# Changing a minibinder against tRNA-guanine(15) transglycosylase

Our target is tRNA-guanine(15) transglycosylase, possibly just one domain of it.

Target sequence: MTAIHLKGTSNLAAMQDVDKNLKKVRVIADYQFGKGCGKALFPDGVTFLLSRTNRVRQIMNNGQRIATVRAKDGMLTLSIDGAMVVHNVLHVPSYRVVVCDDAVPFVSKGKTVFAKHIISLDKELRAGEEVLVVDSSDKLLATGQLLLSPDEALFIGRGPAVDVRNGIDQEKGRQDN

Starting binder: MDDEEERRRRRRAWERRDEERIKRKAEKLAELLKDSDFSDDDLEEIIEIFMRDFKRLYKGGDDEFIEIFLRILRDEVMS

Backbone model:
């Protein structure tokens, strides 16, 4: 909730700032994940936590964090709610890391995905990207940062592959930076 | 030598894949920003963000690849 719903000249300027921030984060999401993700992630009515330099740090909807803008590179990290939205918008295999059934219980609780657990993944991914961790039926389990390229994950087949930030069965989500 | 030639061939294939990815990302960004009503300051912020993303994802990226990315963005967005 912002003061931009109030009347007056100062409220008009505040409404313009919210509109600019909304447009900005929607462009970032569309670029990062694909067309349609921006509007789906960030509907009208989202609120922003800003940095001291008036850049967006976090996007909230109904009091819940949907995404954080990473200070280092400006890309989005997702809450599990945000990941559900992206999962719904994007078609298989986009942004998916598919894990074997044995991995599901611990990945769902926010544990690291190791390369040996991965049965397939979106070949267009690169290390460092925010990804959707899914089971073999494309059910969303978690979100986090890919640590290995697709070639490294599949052909070398060992080591940590996804730093899971939020799992669907996790009691507390990790706080993003 | 055949081994050195094979390494050189593999490196060229990786460079082509990366160059095509950079071009696709730049074109996608340019399309998203085309006809936008962003102020010059906001546009510069968005481009700066995406340049950081590019540098992080393509570690030690060839200066030529970075130059291609910047050229496409300038030509498609700043013109």
């Amino acid at each position: 909730m912002t003061a931009i719903h109030l009347k007056g000249t100062s409220n008009l300027a505040a409404m313009q700032d919210v509109d600019k921030n909304l447009k900005k984060v929607r462009v970032i999401a569309d670029y990062q994940f694909g067309k349609g993700c921006g509007k789906a992630l960030f509907p009208d009515g989202v609120t922003f936590l800003l940095s001291r330099t008036n850049r967006v740090r976090q996007i909230m909807n109904n009091g819940q964090r949907i995404a954080t803008v990473r200070a280092k590179d400006g890309m989005l990290t997702l809450s599990i709610d945000g990941a559900m939205v992206v999962h719904n918008v994007l078609h298989v295999p986009s942004y998916r890391v598919v894990v074997c059934d044995d991995a599901v219980p611990f990945v769902s609780k926010g544990k690291t995905v190791f390369a040996k657990h991965i049965i397939s993944l979106d070949k267009e991914l690169r290390a460092g990207e925010e990804v959707l961790v899914v089971d073999s039926s494309d059910k969303l389990l978690a979100t986090g940062q890919l640590l290995l390229s697709p070639d490294e994950a599949l052909f070398i087949g060992r080591g940590p592959a996804v730093d899971v930030r939020n799992g669907i069965d996790q009691e507390k989500g990790r706080q993003d930076n | 030598m055949d081994d050195e030639e094979e390494r050189r061939r593999r490196r060229r294939a990786w460079e082509r894949r990366d160059e095509e990815r950079i071009k696709r990302k730049a074109e996608k960004l340019a399309e998203l920003l085309k006809d936008s009503d962003f102020s010059d300051d906001d546009l510069e912020e968005i481009i700066e963000i995406f340049m950081r993303d590019f540098k992080r994802l393509y570690k030690g990226g060839d200066d030529e690849f970075i130059e291609i990315f910047l050229r496409i963005l300038r030509d498609e967005v700043m013109s």

Every structure we discuss is computed, and every verdict on binding comes from a prediction rather than a measurement.

## 1. Positions 45, 50, 56 and 57

We begin with four binder changes: E45->L, F50->Y, R56->I and L57->Y. E45 and R56 form salt bridges with target K24/R55 and D73, respectively. F50 rests against target V27, I28, Y31 and M75, and L57 against target R126, G128 and E129.

This design is a much poorer predicted binder, with no reliable placement on the target. Losing salt bridges while enlarging two contact residues may be too much. We keep the start as our working design.

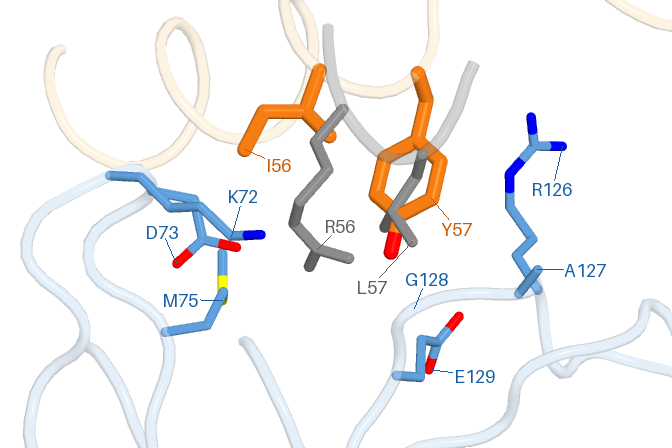
R56->I and L57->Y near target D73, R126 and G128, with old side chains gray, new ones orange and target residues blue. Only one of the repeated predictions is pictured each time, with dashes for its possible hydrogen bonds; only those that persist from model to model count as bonds in the text.

## 2. Positions 17, 24 and 48

Now take R17->Q, R24->K and E48->Q. Binder R17 has no steady contact, while R24 pairs with target E124 and E48 with target R55.

Predicted binding is essentially unchanged, so the working design stays. None of the new residues holds a contact, which suggests that both salt bridges are dispensable.

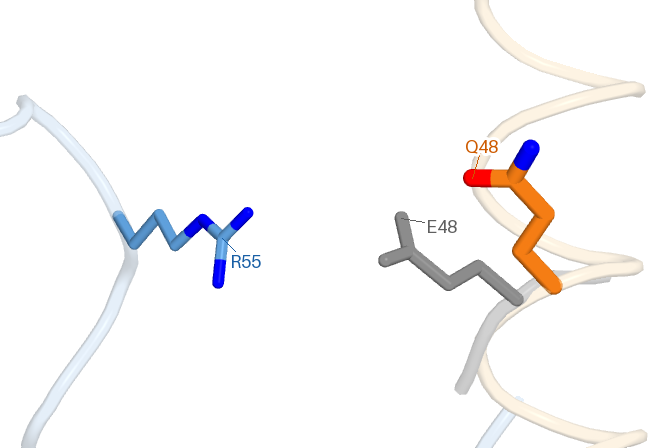
E48->Q beside target R55.

## 3. Positions 45, 49 and 50

Next come E45->K, I49->Y and F50->K, all in the second helix. E45 bridges target K24 and R55, I49 touches target G74, and F50 covers the hydrophobic patch around target V27.

The combination is predicted to weaken binding sharply, and we drop it. No dependable pose emerges. Plausibly, one lysine faces positive charges while the other puts a charge on a greasy surface.

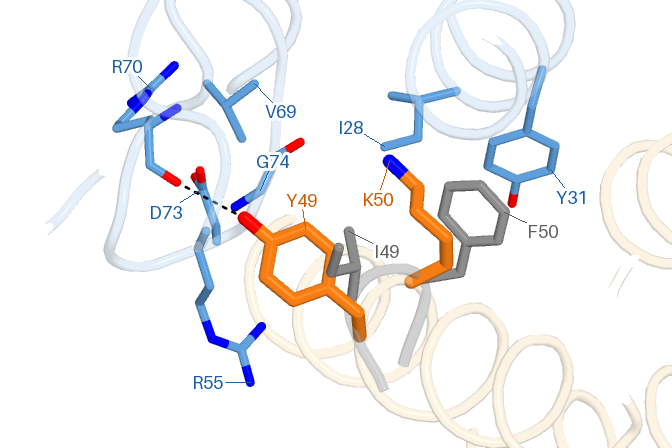
I49->Y and F50->K near target I28, Y31 and G74.

## 4. Positions 25 and 45

Here we have K25->A and E45->P. In the first helix, K25 hydrogen-bonds to target Y31; E45 supplies the two salt bridges we just met.

The pair is expected to reduce affinity and is set aside. The binder's placement is uncertain, but alanine cannot make lysine's side-chain bond, and proline both removes a charge and tends to disrupt helices.

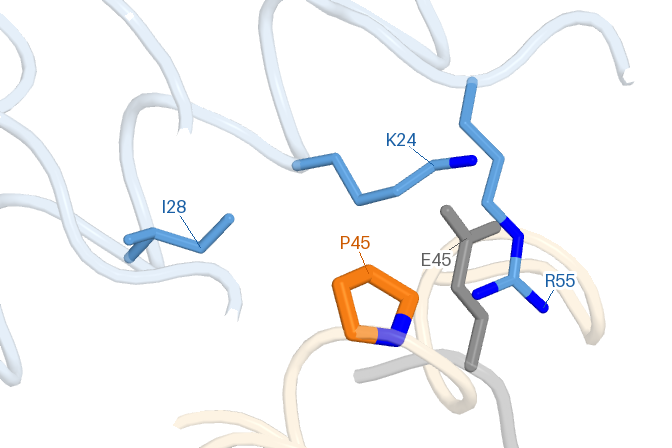
E45->P, overlaid on the working design's pose, near target K24 and R55.

## 5. Positions 21, 38, 42 and 56

Consider R21->E, F38->Q, D42->W and R56->M. R21 lies against target R126, and the loop residue F38 against target K23, K24 and V27. D42 and R56 pair with target K24 and D73, respectively.

We get a poorer predicted binder and discard it. Without a trustworthy pose, we can only suspect that losing an aromatic contact and two salt bridges outweighs any relief of repulsion at position 21.

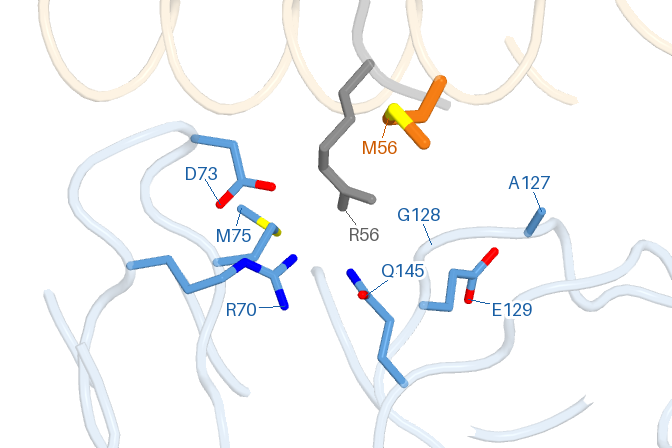
R56->M, overlaid on the working design's pose, near target R70, D73 and G128.

## 6. Positions 18, 32 and 56

This design makes D18->E, L32->Y and R56->K. D18 pairs with target R126, and L32 leans on target D30 and Y31. R56 reaches both target D73 and the backbone of target G128.

Although every charge is preserved, the changes are predicted to weaken binding, so none is kept. There is no convincing pose to inspect; side-chain length and shape may matter alongside charge.

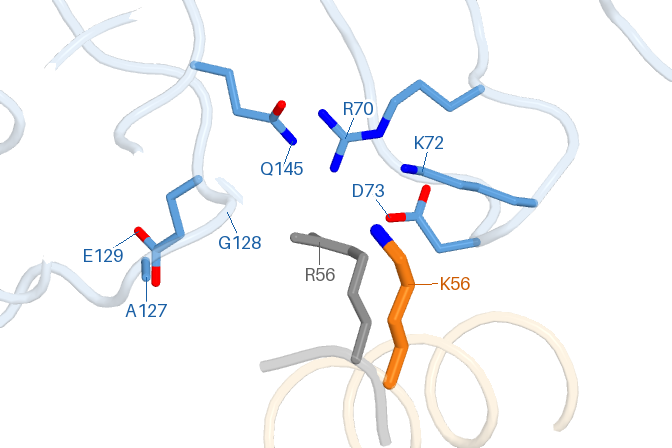
R56->K near target R70, D73 and G128.

## 7. Positions 32, 53 and 56

We turn to L32->N, D53->H and R56->Q. L32 and R56 start with the contacts just described, while D53 touches target M75 and sits near a like charge, target D73.

Expected affinity holds about level, and the working design stands. H53 hydrogen-bonds to target Y31, N32 only grazes the target, and Q56 contacts target K72 instead of D73. Gains at position 53 may offset losses elsewhere.

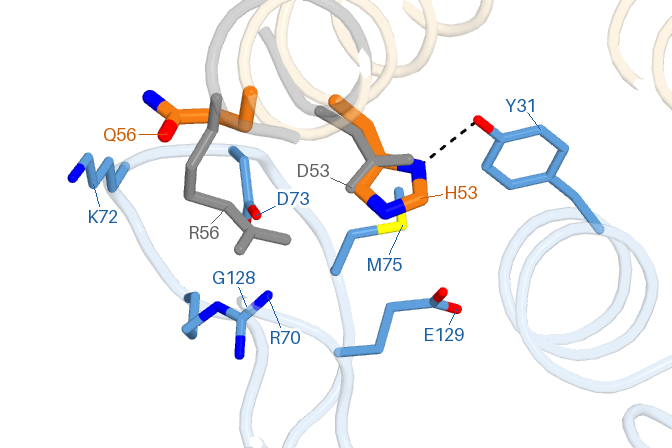
R56->Q and D53->H near target Y31, K72, D73 and M75.

## 8. Positions 38 and 50

F38->Y and F50->Y each add a hydroxyl. Both phenylalanines touch target V27, with F38 also against target K23 and K24, and F50 against target I28, Y31 and M75.

The result is a poorer predicted binder, which we leave behind. Its pose is unresolved, but at least one site probably lacks room or a partner for a hydroxyl.

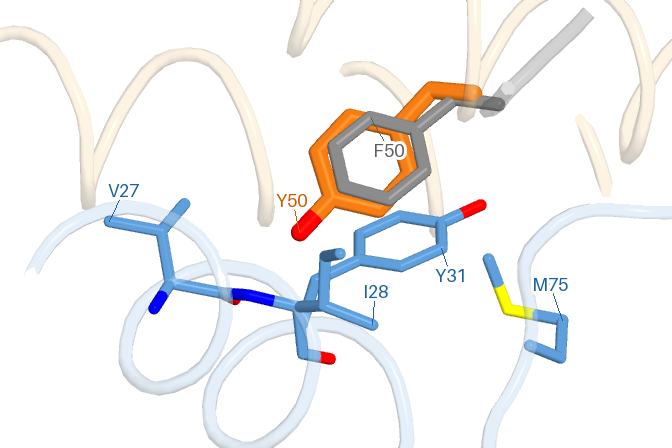
F50->Y beside target V27, I28, Y31 and M75.

## 9. Positions 28, 32, 49 and 69

Now we apply K28->L, L32->A, I49->S and F69->E. K28 hydrogen-bonds to the backbone of target Y31, L32 contacts target D30 and Y31, and I49 meets target G74. F69, in the third helix, has no lasting target contact.

Predicted binding hardly moves, and we retain the working design. L28 and E69 make no steady contact, while A32 and S49 only brush the target. Apparently the original contacts are not essential in this combination.

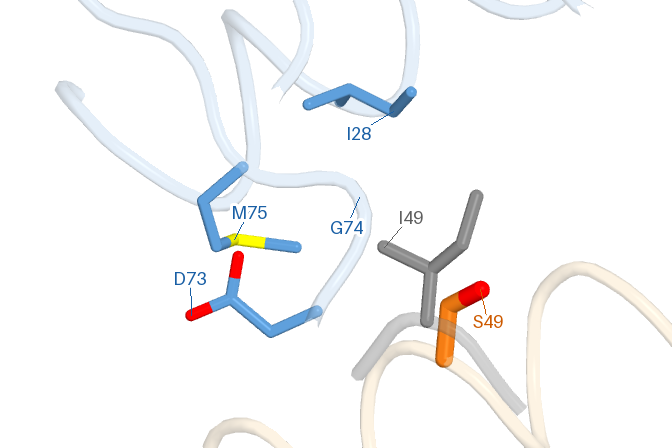
I49->S near target D73 and G74.

## 10. Positions 49 and 72

The changes here are I49->N and I72->R. I49 sits against target G74, whereas I72, in the third helix, has no steady target contact.

Together they are predicted to strengthen binding, and this becomes the working design. N49 touches target D73 as well as G74, although binder E48 loses its salt bridge. An amide may suit the accessible backbone around a glycine. Binder R72 makes no steady contact, but could contribute indirectly.

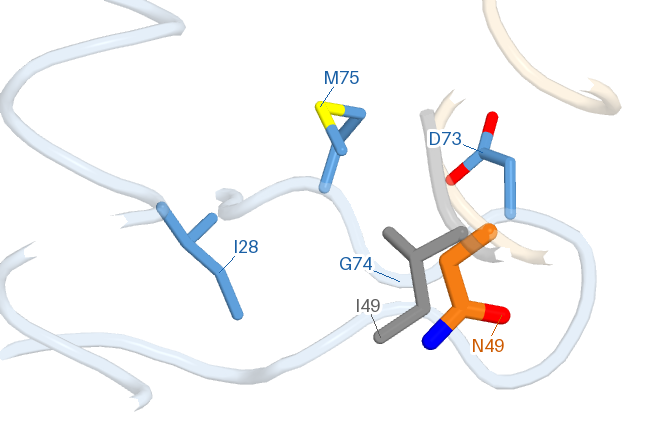
I49->N near target I28, D73 and G74.

## 11. Positions 29, 40, 53 and 57

On that background come L29->G, D40->A, D53->H and L57->V. L29 touches target Y31, D40 has no steady partner, and D53 lies by target D73 and M75. L57 contacts target G128 and E129, its backbone bonding to target R126.

This is a much better predicted binder, and we carry all four changes forward. H53 nestles against target Y31, Q32 and M75 and forms a backbone-to-backbone hydrogen bond with target D73. V57 preserves leucine's contacts, G29 scarcely reaches target Y31, and A40 stays uninvolved.

Replacing a repelled acid with a ring plausibly helps. But histidine also appeared in design 7 without a net gain, so we cannot credit it alone.

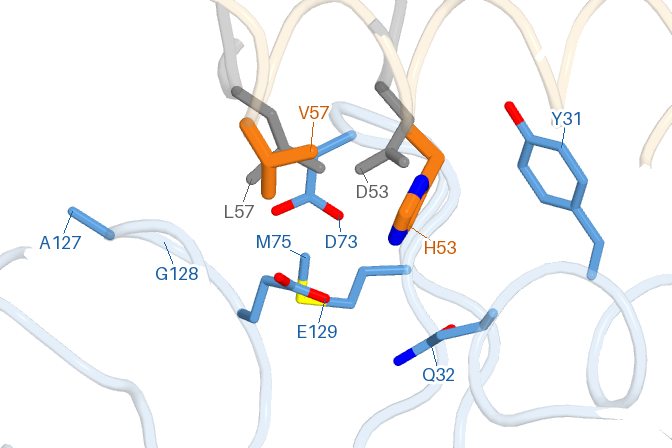
D53->H and L57->V near target Y31, Q32, D73, M75 and G128.

## 12. Positions 15 and 32

Next are E15->D and L32->D. E15 has no regular target contact; L32 rests on target D30 and Y31.

Affinity is expected to fall, so we keep the working design. D15 remains out of contact, and D32 only skims target V27, D30 and Y31. The likely cost is an acid beside target D30, though aspartate also favors helices less than either original residue.

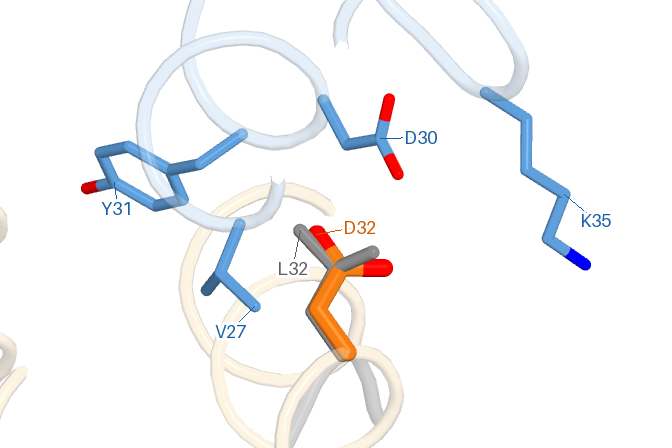
L32->D near target V27, D30 and Y31.

## 13. Positions 15 and 48

Take E15->L with E48->W. E15 has no steady partner, while E48 is once again paired with target R55.

The prediction shows no real change in binding, and neither change is adopted. Neither new side chain settles on the target. As in design 2, the salt bridge from position 48 seems optional.

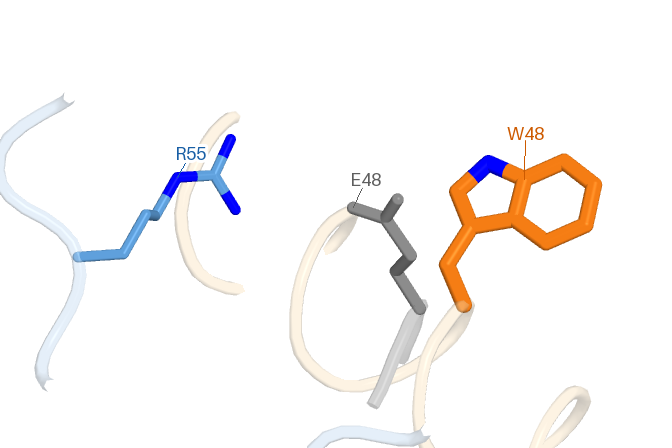
E48->W beside target R55.

## 14. Positions 21, 28 and 58

We now make R21->F, K28->L and Y58->L. R21 pairs with target E124 but sits near the positive target R126. K28 only grazes target D30 and Y31, and Y58, in a loop, contacts target R126.

These changes are expected to enhance affinity and give us a new working design. F21 lies against target R126, L28 against target Y31 and K35, and L58 makes only slight contact with target R126.

Trading two positive charges near basic residues for nonpolar contacts may explain the gain. L28 made no steady contact in design 9, so its role seems to depend on context.

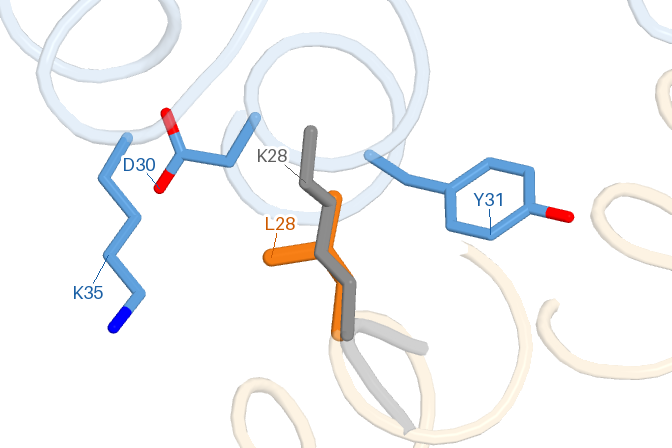
K28->L near target D30, Y31 and K35.

## 15. Positions 31 and 61

Here the changes are E31->D and G61->V. Binder E31 lies along target K35 and forms a salt bridge with it; G61 is a loop residue without steady target contact.

The pair is predicted to weaken binding and is not kept. D31 retains the salt bridge but loses the close packing, and V61 gains no contact. Binder F50 and V57 each lose an interaction too. Either the shorter acid or a stiffer loop could be responsible.

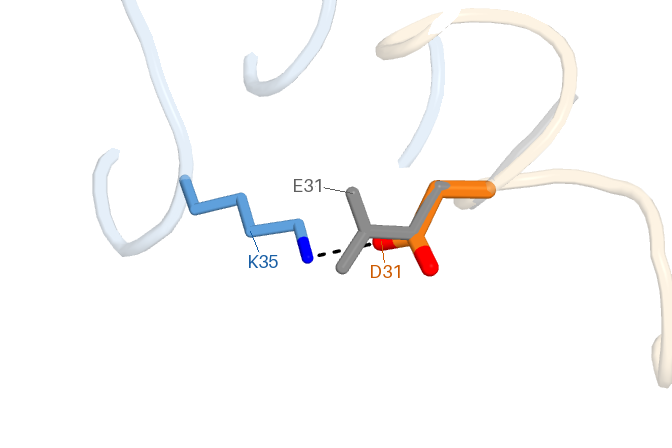
E31->D beside target K35.

## 16. Positions 32 and 38

Consider L32->A and F38->L. L32 contacts target D30 and Y31, while F38 spans target K23, K24 and V27.

This design is a poorer predicted binder, so the working design stays. A32 now touches target V27, L38 loses it, and binder L28 loses its packing. Since alanine was tolerated in design 9, the missing ring is the likelier cause, though the backgrounds differ.

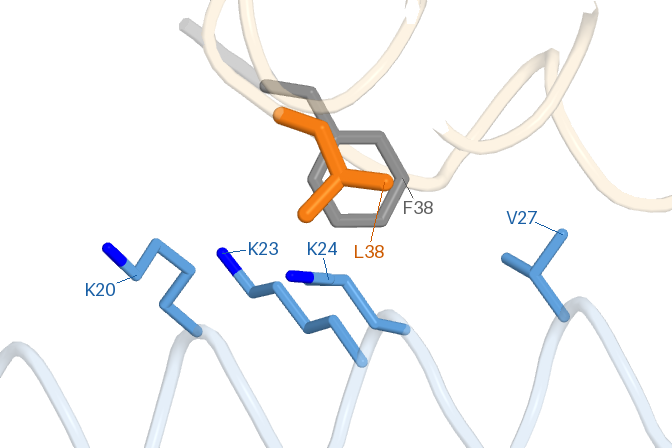
F38->L near target K23, K24 and V27.

## What this target wants

The best overall is design 14, a much better predicted binder than the start, with a confidently modelled interface. It carries R21->F, K28->L, L29->G, D40->A, I49->N, D53->H, L57->V, Y58->L and I72->R.

Final binder: MDDEEERRRRRRAWERRDEEFIKRKAELGAELLKDSDFSADDLEEIIENFMRHFKRVLKGGDDEFIEIFLRRLRDEVMS

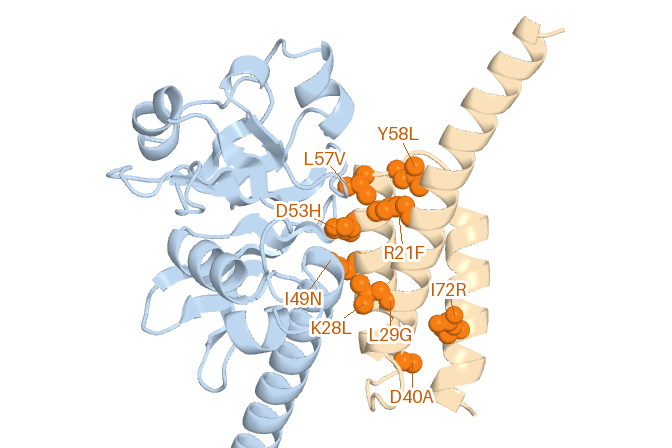
The final complex, with the target pale blue, the binder pale orange and side chains that differ from the start as orange spheres.

Changes always came in groups, so our advice on single positions is inference. The predictions favor nonpolar cover for target V27 and Y31, supplied by binder F38, F50, L28 and L32. They favor acids at binder 42 and 45 facing target K24, and glutamate at 31 facing target K35.

Around target D73 to M75, they favor N49 and H53, which hydrogen-bond to the backbone, along with R56 and its salt bridge. Near target R126, they favor an acid at 18, an aromatic ring at 21 and a compact hydrophobic residue at 57. Position 48 looks tolerant.

Avoid replacing the phenylalanines at 38 and 50, even with tyrosine, removing the acid at 45, or placing acids at 32 and 53, where the target already carries negative charge.